Designing a nanobody against a Flavobacterium RelE/ParE toxin

How does a binder cover a surface where charged and oily side chains lie close together? Burying a nonpolar group is usually favorable, but taking water from a charge is costly unless a partner replaces it. This mostly helical site, on a type II toxin-antitoxin system RelE/ParE family toxin from Flavobacterium, poses both problems. All structures and binding outcomes here are computed, and none comes from measurement.

The target, possibly one domain of the protein: MRKVIISNRAKSNATRIFEYLEAKWSVRIKEEFADKLAKTIDTIRDNPESFPKSGINKNQYRCVVSKQTTLYYRFNSKEIRVLALFDTRMNPEKIKKIK

The starting nanobody: QVQLQESGGGLVQAGGSLRLSCAASGSIGKIDAMGWYRQAPGKQREFVAISRERGTDYAGSVKGRFTISRDNAKNTVYLQMNSLEPEDTAVYYCNVREFITGYWGQGTQVTVSA

A model of the two together, with the target as the first chain:
Amino acid sequence: MRKVIISNRAKSNATRIFEYLEAKWSVRIKEEFADKLAKTIDTIRDNPESFPKSGINKNQYRCVVSKQTTLYYRFNSKEIRVLALFDTRMNPEKIKKIK
Amino acid sequence: QVQLQESGGGLVQAGGSLRLSCAASGSIGKIDAMGWYRQAPGKQREFVAISRERGTDYAGSVKGRFTISRDNAKNTVYLQMNSLEPEDTAVYYCNVREFITGYWGQGTQVTVSA
Repeated sequence: MRKVIISNRAKSNATRIFEYLEAKWSVRIKEEFADKLAKTIDTIRDNPESFPKSGINKNQYRCVVSKQTTLYYRFNSKEIRVLALFDTRMNPEKIKKIK
Repeated sequence: QVQLQESGGGLVQAGGSLRLSCAASGSIGKIDAMGWYRQAPGKQREFVAISRERGTDYAGSVKGRFTISRDNAKNTVYLQMNSLEPEDTAVYYCNVREFITGYWGQGTQVTVSA
């Protein structure tokens, strides 16, 4: 079973999304999203090759978590590395540049 | 580096009760959620109950019969299962979430005989 590593960028991305959700909606909505992220990561761990590639010259993949959130990762035989989260609600002016 | 130890499973007659326990140990930070899932033979794993910082949720099929609780000092979650039915027969898995990382136990068998 591959180890899951969350990059510092992905941790920061997730924290900002959580702060937004809690402030705009509720702690419940934030917690439900955190649960969904964890389950998405479990799904990736089970079948890391089943999601679309996202990079031209890198072995990067993307997984749609929700209509607003996409998770980017790479993997090898030993680990899944979550690279970033992109959420359209956080920075509309800057959506285009995560890839 | 997180280890989950489930216990409390076994064989019980319909109408009986069991209490499951799951202790989290190892290199854990803040535990944000602890819960239970189950998988019957030939079926997909399904949600049973979860305890979060802000409360609990239950699957509809167990609401009113099962009660989740936790002891934060011991990093342990419990599932009190009352009025058990043969349809509750499954392997029960503990799930613990730290931030966005989930950990799963090995499962404990619950068998409810008619």

Numbering runs sequentially along each chain, not by an antibody scheme. Each round edits the template, the best binder so far, and is compared with it.

1. The binder's Arg52, in the CDR2 loop, lies against target Glu31 and forms a salt bridge with Asp35. Weaker or stronger: the binder with R52K? Weaker, by prediction, so the template stays. Lysine bridges both acids, but binder Arg97 loses its hold on target Glu31, Ala34 and Ala38. That disturbance may outweigh new contacts with target Val4 and Arg45.

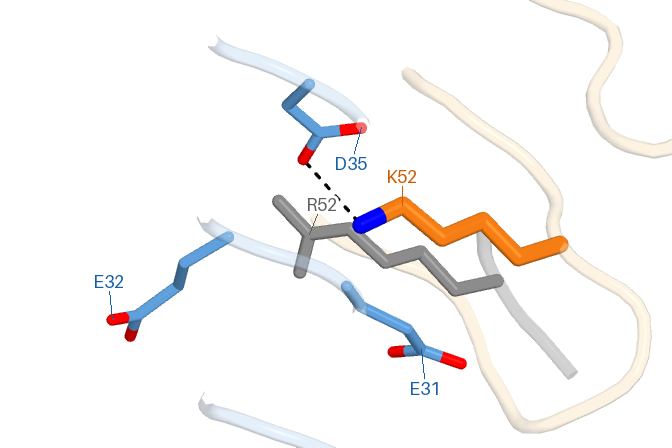
R52K beside target Glu31, Glu32 and Asp35, with the old side chain gray, the new one orange and target residues blue. These views use one predicted model apiece and draw its polar contacts as dashes; the description keeps to bonds found in a majority of the models.

2. Consider F99R in CDR3, where phenylalanine rests on target Lys11, Ala14 and Phe18. Does it raise, lower or preserve binding? It lowers predicted binding sharply. Arginine hydrogen-bonds to target Thr15, but the packing disappears and the binder shifts. A charged group is probably a poor substitute for a ring on this largely nonpolar patch.

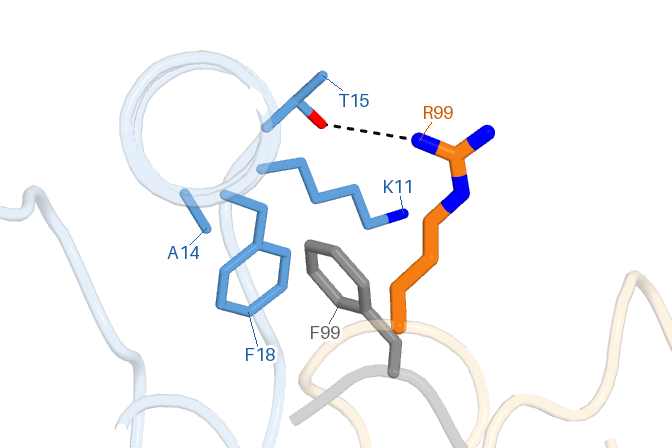
R99 replacing phenylalanine in F99R, with target Lys11, Ala14, Thr15 and Phe18.

3. R52N/R97K/F99L alters both of those positions and CDR3's Arg97, which pairs with target Glu31 and Asp35 and lies across Ala34 and Ala38. Gain, loss or neutral? A large predicted loss. The variant has no reliable modelled placement, so neither its contacts nor any one edit's share of the loss can be read.

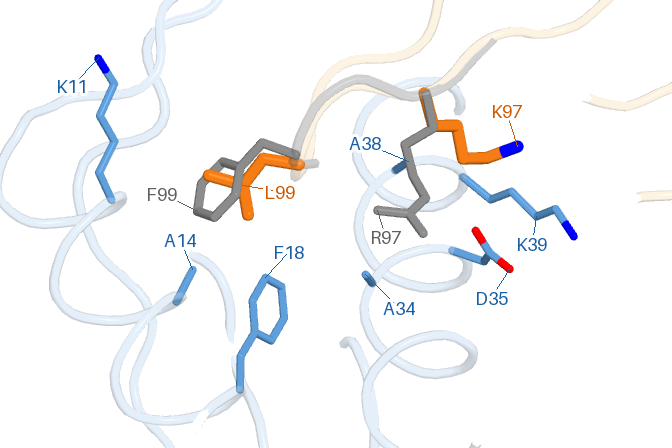
R97K/F99L laid onto the earlier design's pose, with target Lys11, Ala14, Phe18, Ala34, Asp35, Ala38 and Lys39.

4. R52Q puts a neutral amide where arginine meets target Glu31 and Asp35. Is the binder weaker or stronger? Much weaker, in the model. Glutamine only grazes the acids. Since lysine costs less, positive charge appears to matter here.

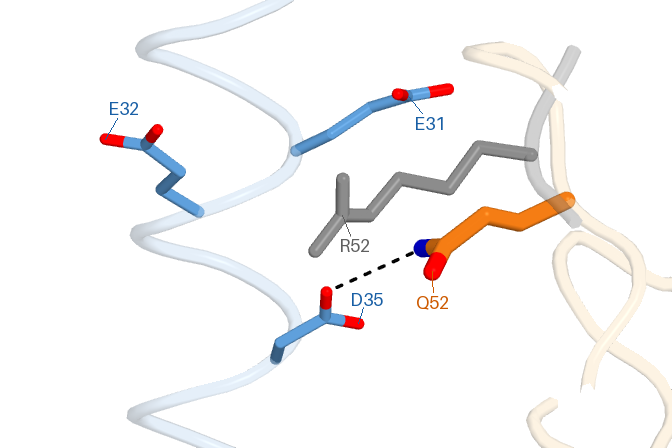
R52Q with target Glu31, Glu32 and Asp35.

5. Consider R97L, at the arginine spanning target Glu31, Ala34, Asp35 and Ala38. Does binding rise, fall or hold? It is predicted to fall. Leucine hardly reaches target Asp35 and Ala38, although binder Arg54 picks up a salt bridge with Glu31. Arginine likely suits position 97 because its stem covers the alanines while its tip meets acid.

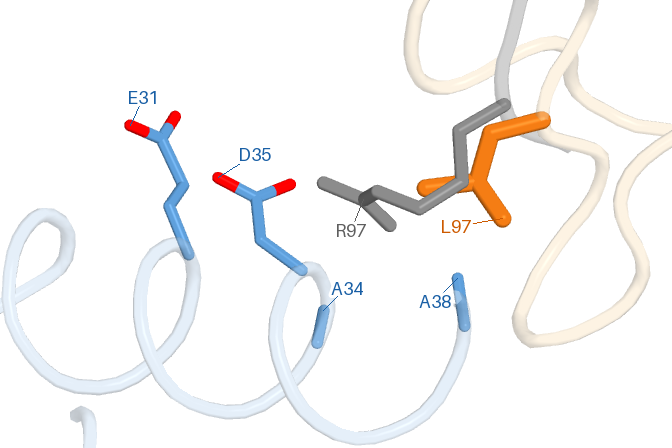
R97L with target Glu31, Ala34, Asp35 and Ala38.

6. The binder's Gly55, in CDR2, has no lasting contact with the target. Is G55S a gain, a loss or neutral? A predicted gain, and it becomes the template. Serine hydrogen-bonds to target Glu31. Binder Arg52 takes over the Glu31 salt bridge from Arg97, Arg54 pairs with target Glu22, and Thr101 meets target Val4. The hydroxyl probably helps by giving Glu31 another partner, and replacing glycine may also steady the loop.

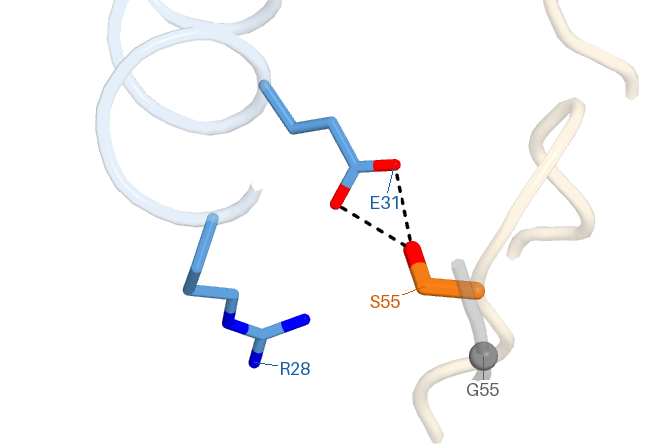
G55S with target Arg28 and Glu31.

7. In CDR3, Arg97 holds target Ala34, Asp35 and Ala38, Phe99 covers Lys11, Ala14 and Phe18, and Ile100 nestles among Ile6, Phe18, Leu37 and Ile41. Weaker or stronger with R97S/F99L/I100F? Far weaker, by prediction. No dependable arrangement emerges, perhaps because so much of the loop's contact surface changes together.

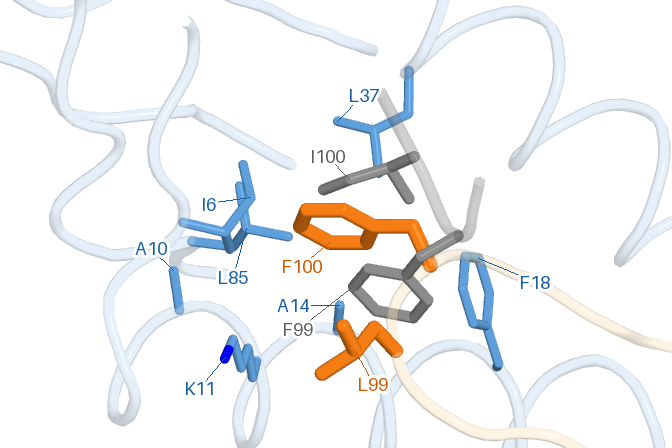
I100F/F99L with target Ile6, Ala10, Lys11, Ala14, Phe18, Leu37 and Leu85.

8. Consider R52N/S55L/I100F. Arg52 bridges target Glu31 and Asp35, Ser55 bonds to Glu31, and Ile100 fills the hydrophobic pocket around Leu37. What happens to binding? Predicted binding drops steeply. The binder shifts, with Asn52 scarcely engaged, Leu55 on target Val27 and Phe100 still in the pocket. Binder Arg97 trades target Asp35 for Glu31. Poorer pairing with the acids is a plausible cause, though no edit is isolated.

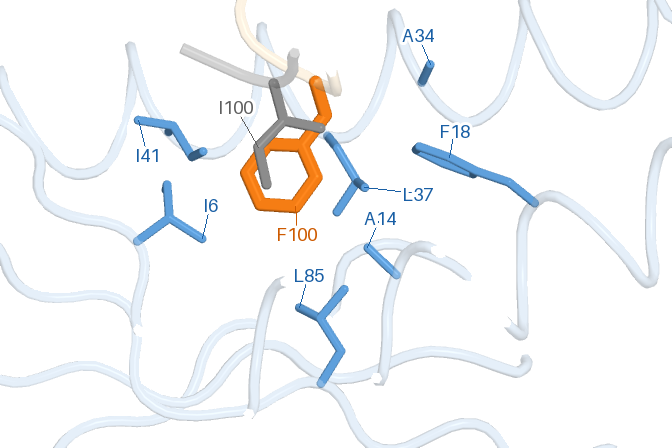
I100F with target Ile6, Ala14, Phe18, Ala34, Leu37, Ile41 and Leu85.

9. R52S/R97P/I100T replaces both arginines facing target Asp35 and the isoleucine in the pocket. Gain, loss or neutral? A large computed loss, with no trustworthy structure to inspect. Charge and nonpolar bulk go together, and proline may distort the backbone, so the causes cannot be separated.

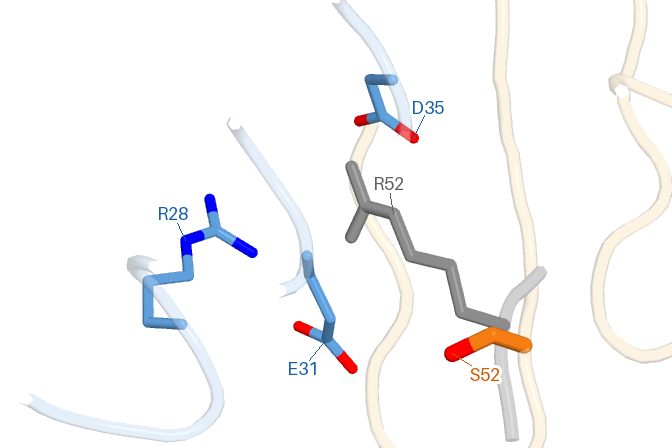
R52S laid onto the earlier design's pose, with target Arg28, Glu31 and Asp35.

10. Binder Ile50 only brushes target Asp35. Arg54 pairs with target Glu22 and lies on Val27 near the like-charged Lys30, while Arg97 spans Ala34, Asp35 and Ala38. Weaker or stronger with I50H/R54E/R97Y? Weaker, in the model. The binder shifts and His50 stays marginal. Glu54 keeps target Val27 and makes backbone hydrogen bonds with Arg28 and Glu31, while Tyr97 retains only Ala38. The lost salt bridges may outweigh the new bonds.

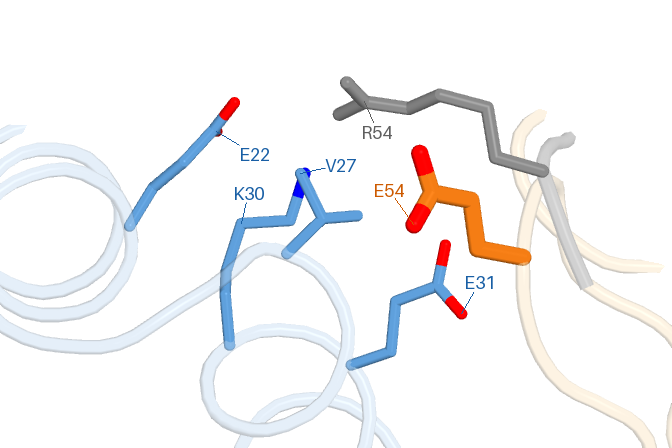
R54E with target Glu22, Val27, Lys30 and Glu31.

11. Consider S55G/R97Q/F99W, which changes the serine at target Glu31, the arginine at Asp35 and the ring on Phe18. Does it raise, lower or preserve binding? It greatly lowers predicted binding, and the binder docks differently. Gly55 makes no stable contact, Gln97 skims target Phe18 and Lys30, and Trp99 lies on Ile6, Lys11, Ala14 and Ile41. The larger ring apparently cannot offset the other changes, though its own effect is unknown.

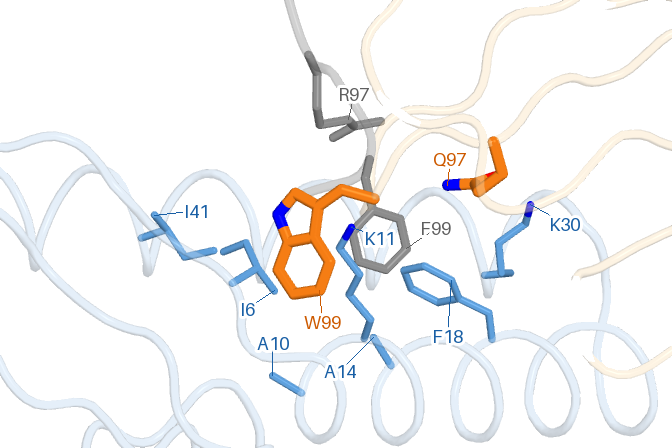
F99W/R97Q with target Ile6, Ala10, Lys11, Ala14, Phe18, Lys30 and Ile41.

12. I50V/R52F/R54D changes the isoleucine at the edge of target Asp35 and the CDR2 arginines paired with Glu22, Glu31 and Asp35. Gain, loss or neutral? A large predicted loss, and the binder's position is uncertain. Stripping positive charge from a loop that faces acids is a reasonable suspect.

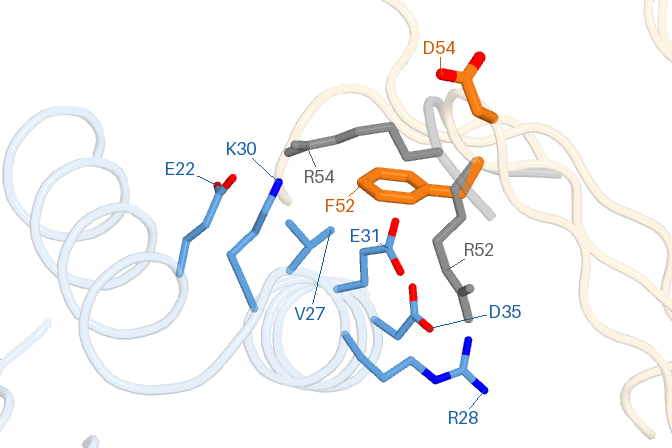
R52F/R54D laid onto the earlier design's pose, with target Glu22, Val27, Arg28, Lys30, Glu31 and Asp35.

13. In CDR2, Arg54 pairs with target Glu22, Ser55 bonds to Glu31 and Asp57 pairs with Arg28. Weaker or stronger with R54L/S55Y/D57W? Much weaker, by prediction. Leu54 makes no lasting contact. Both rings lie on target Val27 and Glu31, and Tyr55 keeps the hydrogen bond. Yet binder Arg52 loses target Asp35, and Phe99 leaves target Phe18. The added bulk may unsettle these contacts, on top of the salt bridges removed.

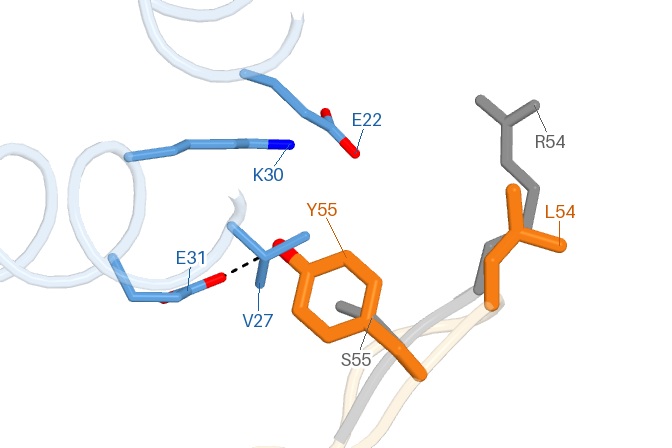
S55Y/R54L, with the old binder laid onto the new pose, beside target Glu22, Val27, Lys30 and Glu31.

14. Consider R52K on the Ser55 template, where arginine bridges both target Glu31 and Asp35. Does binding rise, fall or hold? It is predicted to fall. Lysine touches Glu31 but pairs only with Asp35, and binder Thr101 leaves target Val4. Lysine also falls short in round 1 while bridging both acids, so arginine's reach and broad tip probably matter beyond charge alone.

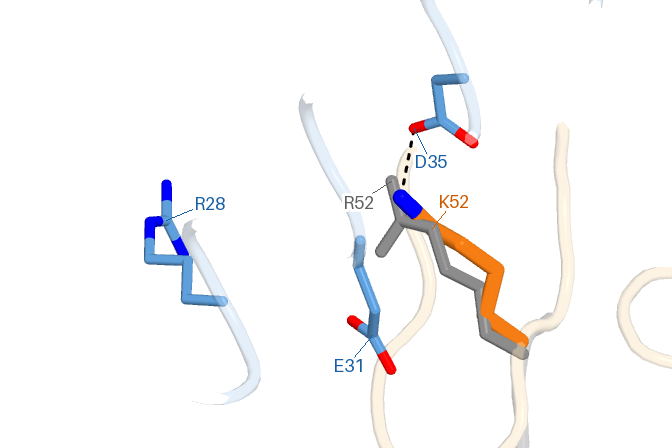
R52K with target Arg28, Glu31 and Asp35.

15. Binder Ile100 sits among target Ile6, Phe18, Leu37 and Ile41. Is I100S a gain, a loss or neutral? A large predicted loss. Serine touches only target Leu37 and Ala38. Binder Phe99 also leaves target Phe18, and framework Trp104 loses its hydrogen bond to target Asp42. A small polar residue probably leaves the pocket underfilled and loosens its neighbors.

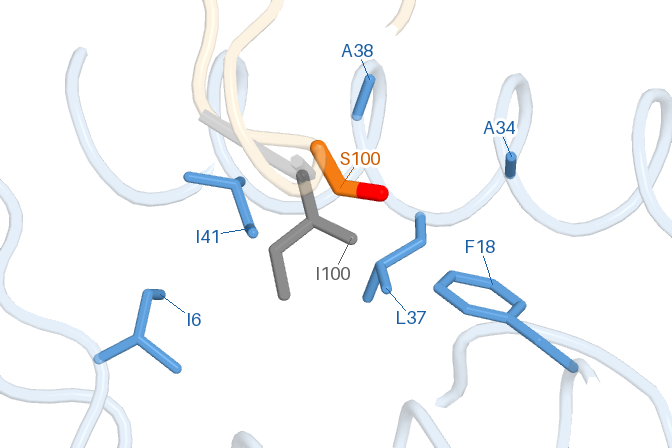
I100S with target Ile6, Phe18, Ala34, Leu37, Ala38 and Ile41.

16. The binder's Thr101, in CDR3, rests on target Val4. Weaker or stronger with T101V? Stronger, by prediction, and it becomes the template. Valine keeps Val4 and adds Ile6 on the same target strand. It has nearly threonine's shape, with a methyl in place of the hydroxyl, which likely suits these nonpolar neighbors.

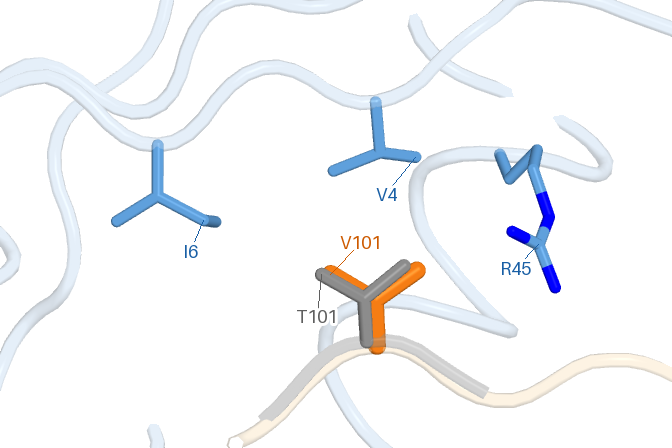
T101V with target Val4, Ile6 and Arg45.

17. Consider I28S/R54H/G102S. Ile28, in CDR1, has no regular target contact, Arg54 meets target Glu22 and Val27, and Gly102's backbone bonds to target Arg45. Does it raise, lower or preserve binding? It raises predicted binding, and all three edits are kept. Ser28 stays off the interface and Ser102 preserves the backbone bond. His54 keeps target Val27 and gains a backbone hydrogen bond with Glu31, while the Glu22 salt bridge and binder Arg52's bridge to Glu31 disappear. These contacts do not clearly explain the gain, and no single edit can be credited.

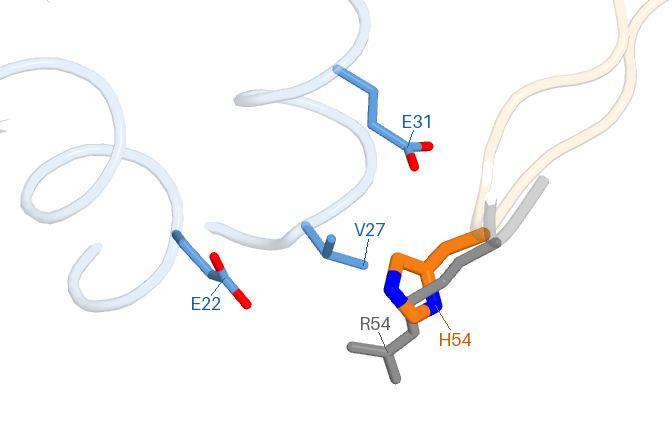
R54H with target Glu22, Val27 and Glu31.

The best design overall carries I28S/R54H/G55S/T101V/G102S. It is predicted to bind far better than the start, with a confidently modelled interface.

Its sequence: QVQLQESGGGLVQAGGSLRLSCAASGSSGKIDAMGWYRQAPGKQREFVAISREHSTDYAGSVKGRFTISRDNAKNTVYLQMNSLEPEDTAVYYCNVREFIVSYWGQGTQVTVSA

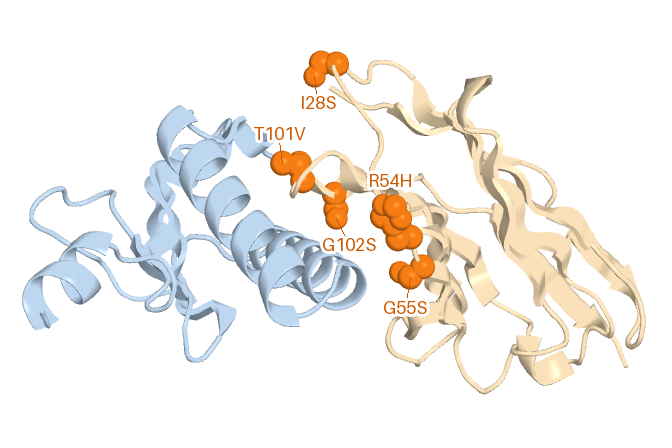
The final complex, with the target pale blue, the binder pale orange and side chains that differ from the start as orange spheres.

What does this target want? On its nonpolar side, the predictions favor a hydrophobic stretch of CDR3: Phe99 over target Ala14 and Phe18, Ile100 in the pocket of Ile6, Phe18, Leu37 and Ile41, and Val101 against Val4 and Ile6. They disfavor arginine at 99 and serine at 100. Larger rings at those positions appear only in combinations, so their own effects remain open.

On its acidic side, the predictions favor binder Arg52 and Arg97, both paired with target Asp35, and the small hydroxyl of Ser55 at target Glu31. Position 54 need not be arginine. Around the edges, the best design keeps binder Asp57 with target Arg28, the backbone of binder 102 with target Arg45, and binder Trp104 with target Asp42. The predictions argue for keeping these central residues and adding small, well-matched groups beside them, and against replacing Arg52 or Arg97 or crowding CDR2 with several bulky residues.